The starting design was a 63-residue minibinder that laid two helices, joined by a loop, against an RNA 2',3'-cyclic phosphodiesterase from Bacillota, mainly along the enzyme's C-terminal strands. All structures and outcomes here are predictions, with no experimental measurements behind them.

Target: MRLFIAINFGDRALDAFEAARERLRAQAGRANYSRRENLHLTLAFLGELPGSRLADIEAAMSAAAAGAGAFTLSFDHAGRFRREGGDIWWLGAADCPALTALQSRLASELRARGFALEDRRFYPHLTLARRVFGAADPRSLLAGAVPCRVSGMSLMLSERPEGKLTYTELFYAAFAR

Starting binder: MSAARSSASSRARKRRIRRILYRLMKRLSRRMRESGGRASPEVRAAWRIARRLLIALIESLSQ

On the binder's first helix, R19 and R33 formed salt bridges with target E162 and E169, Y22 hydrogen-bonded to target E159, and M25 rested on target T168. On the second, W47 covered target L170 and F171, R51 paired with target E58, and I55 lay against target M1 and L54. Each mutant was compared with the baseline, the best design up to that point.

The first mutant, R38G, changed a binder loop residue with no steady target contact. It was predicted to lose affinity, and no reliable binding pose emerged. Contacts did not explain this, though glycine may have loosened the loop.

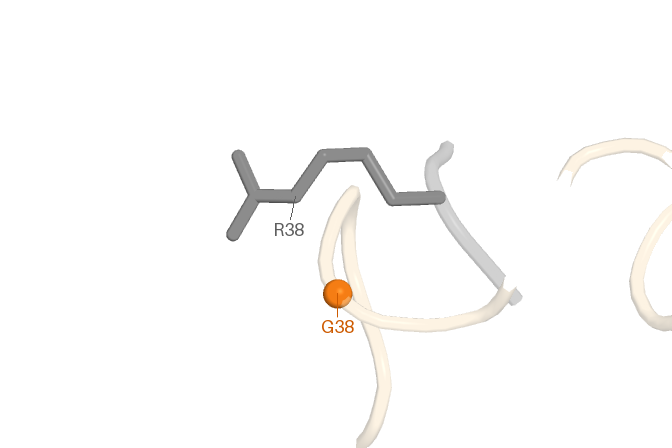
R38G overlaid on the earlier pose, with the old side chain gray and the new orange; target residues, blue in close-ups, are too distant to appear. Here and below, any dashes link polar atoms that lie close in one sampled model; the discussion ignores those that don't recur across predictions.

R33Y replaced the first-helix arginine that paired with target E169. This variant was predicted to bind less avidly than the baseline. Its placement was uncertain, perhaps because a bulky, neutral ring suited the glutamate poorly.

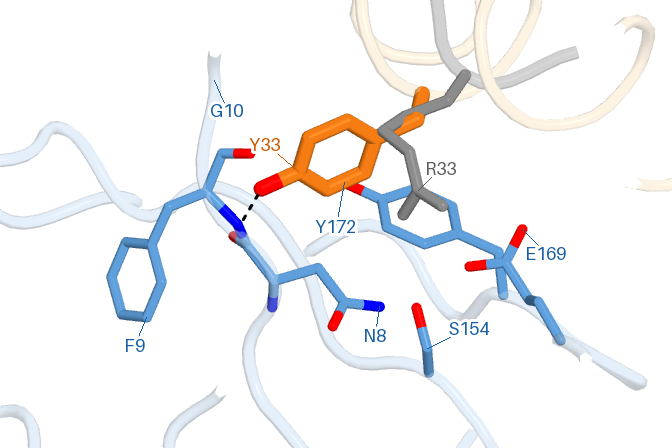
R33Y with target residues including E169 and Y172.

R33N put a small amide in place of the same salt-bridging arginine. Carrying it, the binder was greatly impaired in predicted binding and had no dependable pose. Asparagine has no charge and may have been too short to reach target E169.

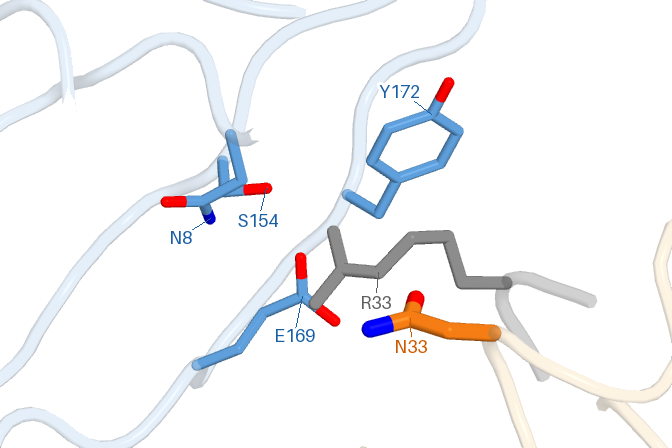
R33N overlaid on the earlier pose, near target E169 and Y172.

R18S shortened a first-helix residue that grazed target E159 and P161. The substitution roughly spared predicted affinity. Serine made no lasting contact, suggesting that the arginine had contributed little in this design, and the baseline was retained.

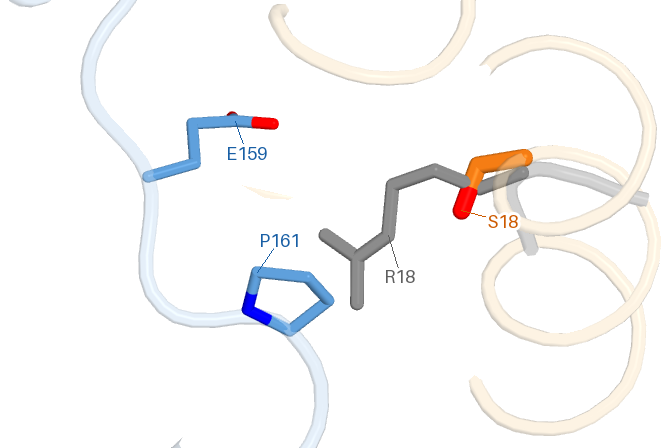
R18S beside target E159 and P161.

R19S removed the neighboring arginine, which leaned on and paired with target E162. The modelled interaction was essentially undisturbed, and the baseline stayed. Serine lost the contact, so this salt bridge seemed dispensable, as those exposed to water often are.

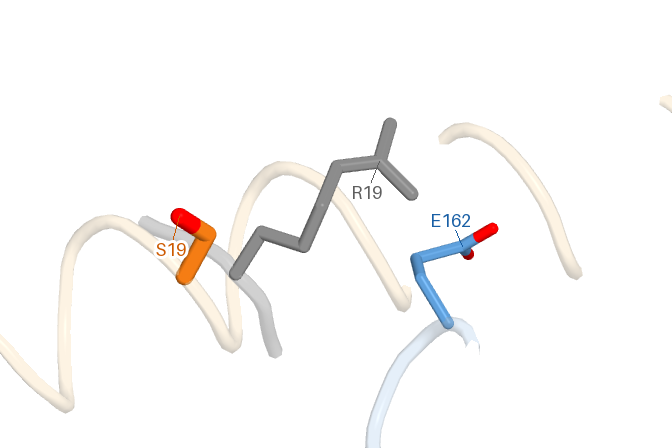
R19S beside target E162.

W47F and R48Y came together on the second helix, where W47 covered target L170 and F171 and R48 had no regular partner. The variant was predicted to gain a great deal of affinity and became the baseline. F47 stayed on L170 while Y48 brushed F171, although binder S29 and E59 lost hydrogen bonds to the target backbone. The two rings may have fitted this hydrophobic patch better, but neither could be credited alone.

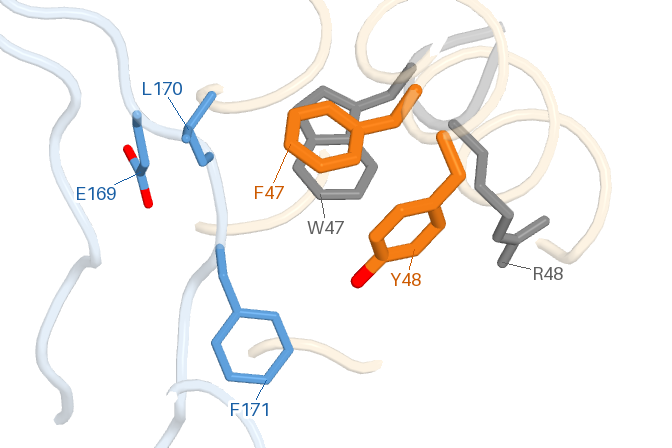
W47F and R48Y with target E169, L170 and F171.

R33K and R51N altered both helices. R33 paired with target E169 and now also lay on Y172, while R51 bridged to target E58, packed against L170 and hydrogen-bonded to its backbone. The mutant was expected to bind far less avidly than the baseline, and could not be placed confidently. Lysine kept the charge at 33, but asparagine probably could not span the partners of R51.

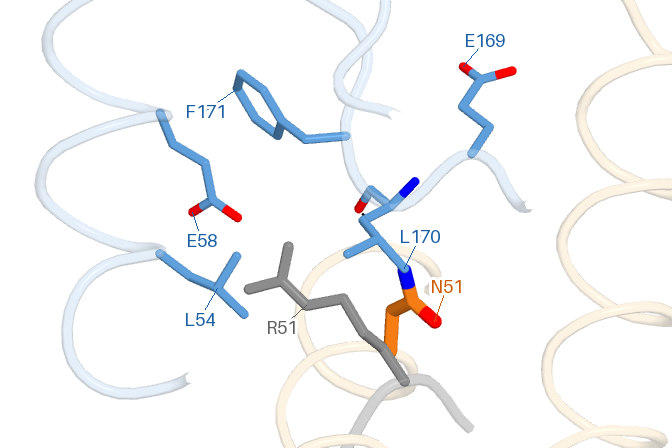
R51N near target L54, E58 and L170.

R51N appeared again with E59H, which changed a second-helix glutamate just touching target G51. With both, the binder was severely impaired in predicted binding and again lacked a trustworthy pose. The shared loss of R51 was the likeliest cause, though it was never tested alone.

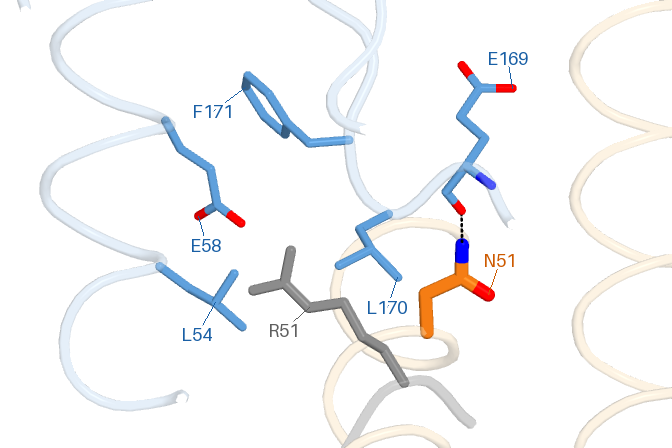
R51N, from the mutant with E59H, near target E58, L170 and F171.

K26R and I55V were conservative changes: K26, on the first helix, skimmed target E37, and I55, on the second, rested on target M1. Together they compromised predicted affinity. R26 lightly touched target E37 and Y167, V55 remained on M1, and binder I58 also reached M1. These contacts offered no clear explanation, although valine fills less space and favors helices less than isoleucine.

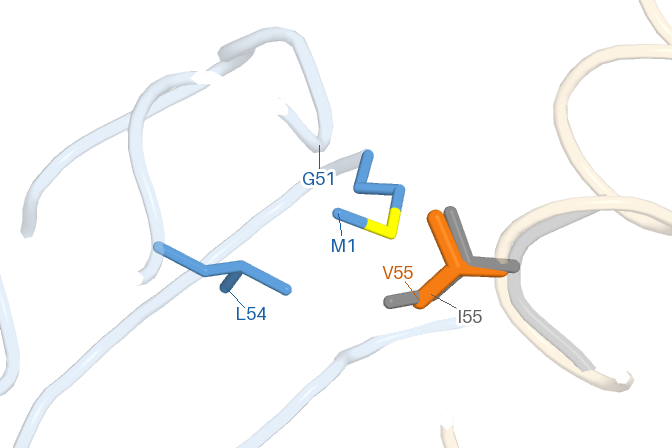
I55V with target M1, G51 and L54.

R18I and E59F introduced hydrophobic side chains where R18 now lay on target P161 and E59 grazed target G51. Due to the pair, the modelled interaction was badly undermined. Neither new residue found a steady partner, binder I58 left target E159, and binder S29 traded packing on target E169 for a hydrogen bond. Both substitutions may have exposed nonpolar surface without burying any.

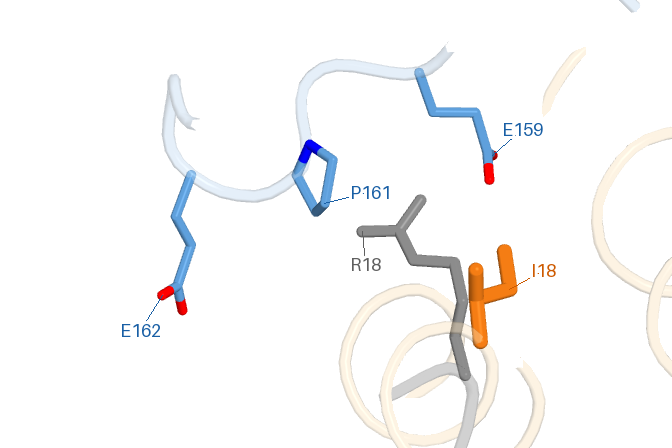
R18I near target E159, P161 and E162.

R18L again replaced the arginine on target P161, alongside G37D at a binder loop position with no stable target contact. The variant was predicted to lose much of its affinity, and its pose was unresolved. Since serine had been tolerated at 18 in the earlier baseline, the loop change was suspect, but leucine could not be cleared.

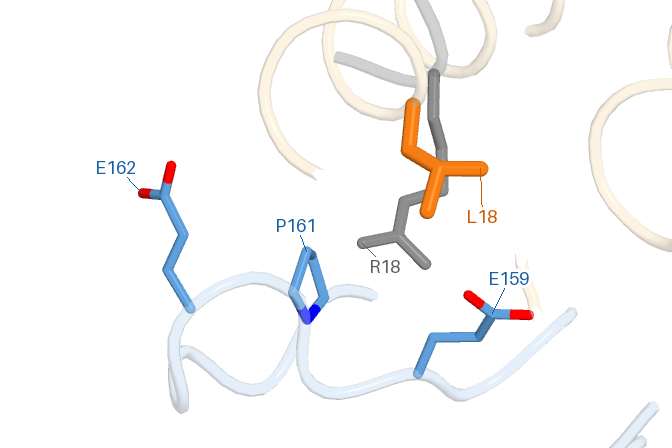
R18L near target E159, P161 and E162.

Y22H was paired with G37V in the loop. Y22 hydrogen-bonded to target E159 and packed against it, P161 and T168. This mutant was expected to bind much less avidly, and no convincing pose was found. Branched valine may have strained the loop, while the share due to histidine was unknown.

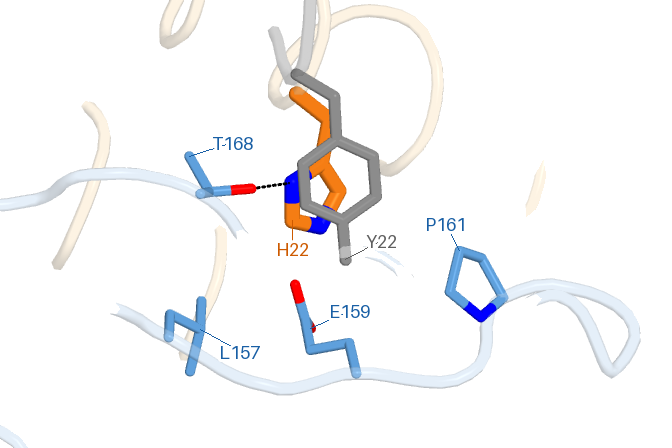
Y22H among target L157, E159, P161 and T168.

Y22K and F47D put charges in place of that tyrosine and the phenylalanine on target L170. Carrying both, the binder was heavily impaired in predicted binding. The pose shifted: K22 and binder R18 formed salt bridges with target E159, D47 made no steady contact, and binder M25 moved from target T168 to L170, which R51 no longer packed against. New ion pairs apparently could not make up for disturbed hydrophobic packing.

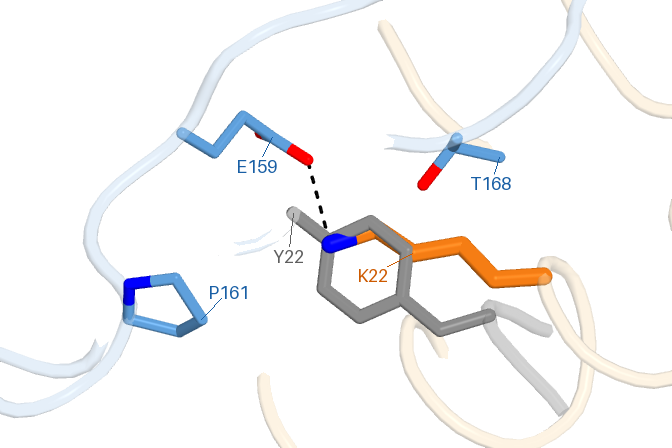
Y22K with target E159, P161 and T168.

G37F changed only the loop glycine, which had no persistent target contact. The substitution sharply compromised predicted affinity and left the pose uncertain. Lost contacts could not account for this. Glycine permits backbone angles that other residues resist, so a distorted turn could explain all the mutants at 37.

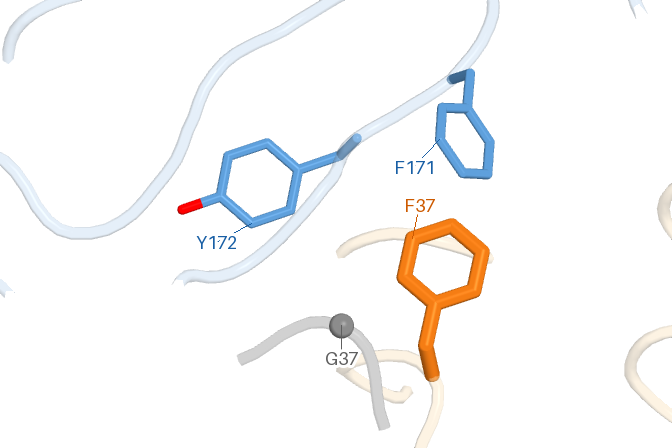
G37F near target F171 and Y172.

R33H and I58V replaced the arginine on target E169 and Y172 and the second-helix isoleucine on target E159. With the pair, the modelled interaction was reinforced, and this became the baseline. H33 hydrogen-bonded to E169 and packed on both it and Y172, while V58 stayed on E159. Binder S29 and E59 gained hydrogen bonds to target E169 and the G51 backbone, respectively, and Y22 left target T168. A compact polar ring may have fitted where tyrosine and asparagine had not, though valine's contribution could not be separated.

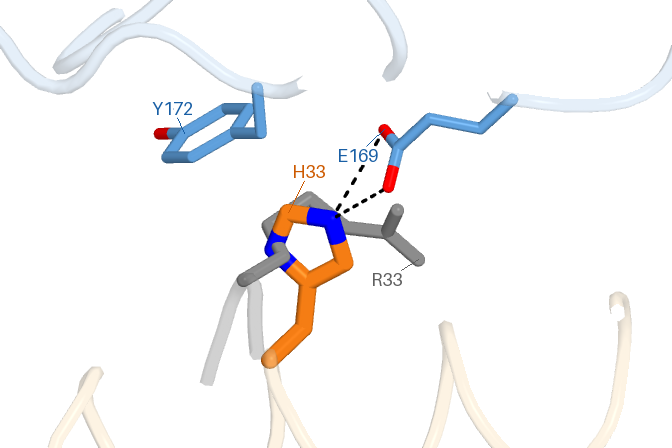
R33H with target E169 and Y172.

Y22I replaced the tyrosine, by then resting on target E159, P161 and T166. The variant was predicted to gain affinity and was carried forward. I22 only brushed those residues and T168, so the contacts did not explain the gain. A smaller nonpolar side chain may have let the helix settle more comfortably.

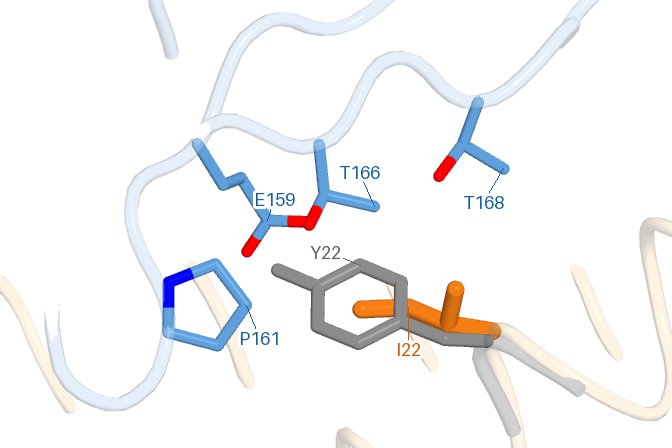
Y22I among target E159, P161, T166 and T168.

That mutant was the best overall, combining Y22I, R33H, W47F, R48Y and I58V. It had a confidently modelled interface and was predicted to bind far better than the start.

Final binder: MSAARSSASSRARKRRIRRILIRLMKRLSRRMHESGGRASPEVRAAFYIARRLLIALVESLSQ

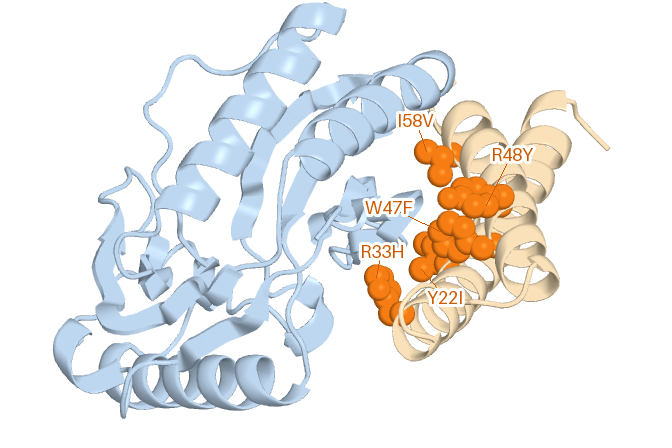
The final complex, with the target pale blue, the binder pale orange and the substituted side chains as orange spheres.

Against this target, the predictions favored a hydrophobic center bordered by polar contacts. The center used binder M25 on target T168, F47 on target L170 with Y48 alongside, and I55 and V58 on target M1. Around it, they favored a long, positive R51 reaching target E58 and the L170 backbone, and hydrogen-bonding S29 and H33 at target E169, although the evidence for 33, 47, 48, 51, 55 and 58 came partly or wholly from paired substitutions. Binder position 22 did better with isoleucine than tyrosine, while the arginines at 18 and 19 were individually dispensable in the starting design. The predictions argued against tyrosine or asparagine at 33 and against replacing loop residues G37 or R38, and more tentatively against shortening R51, charging 47, or placing hydrophobic residues at 18 and 59.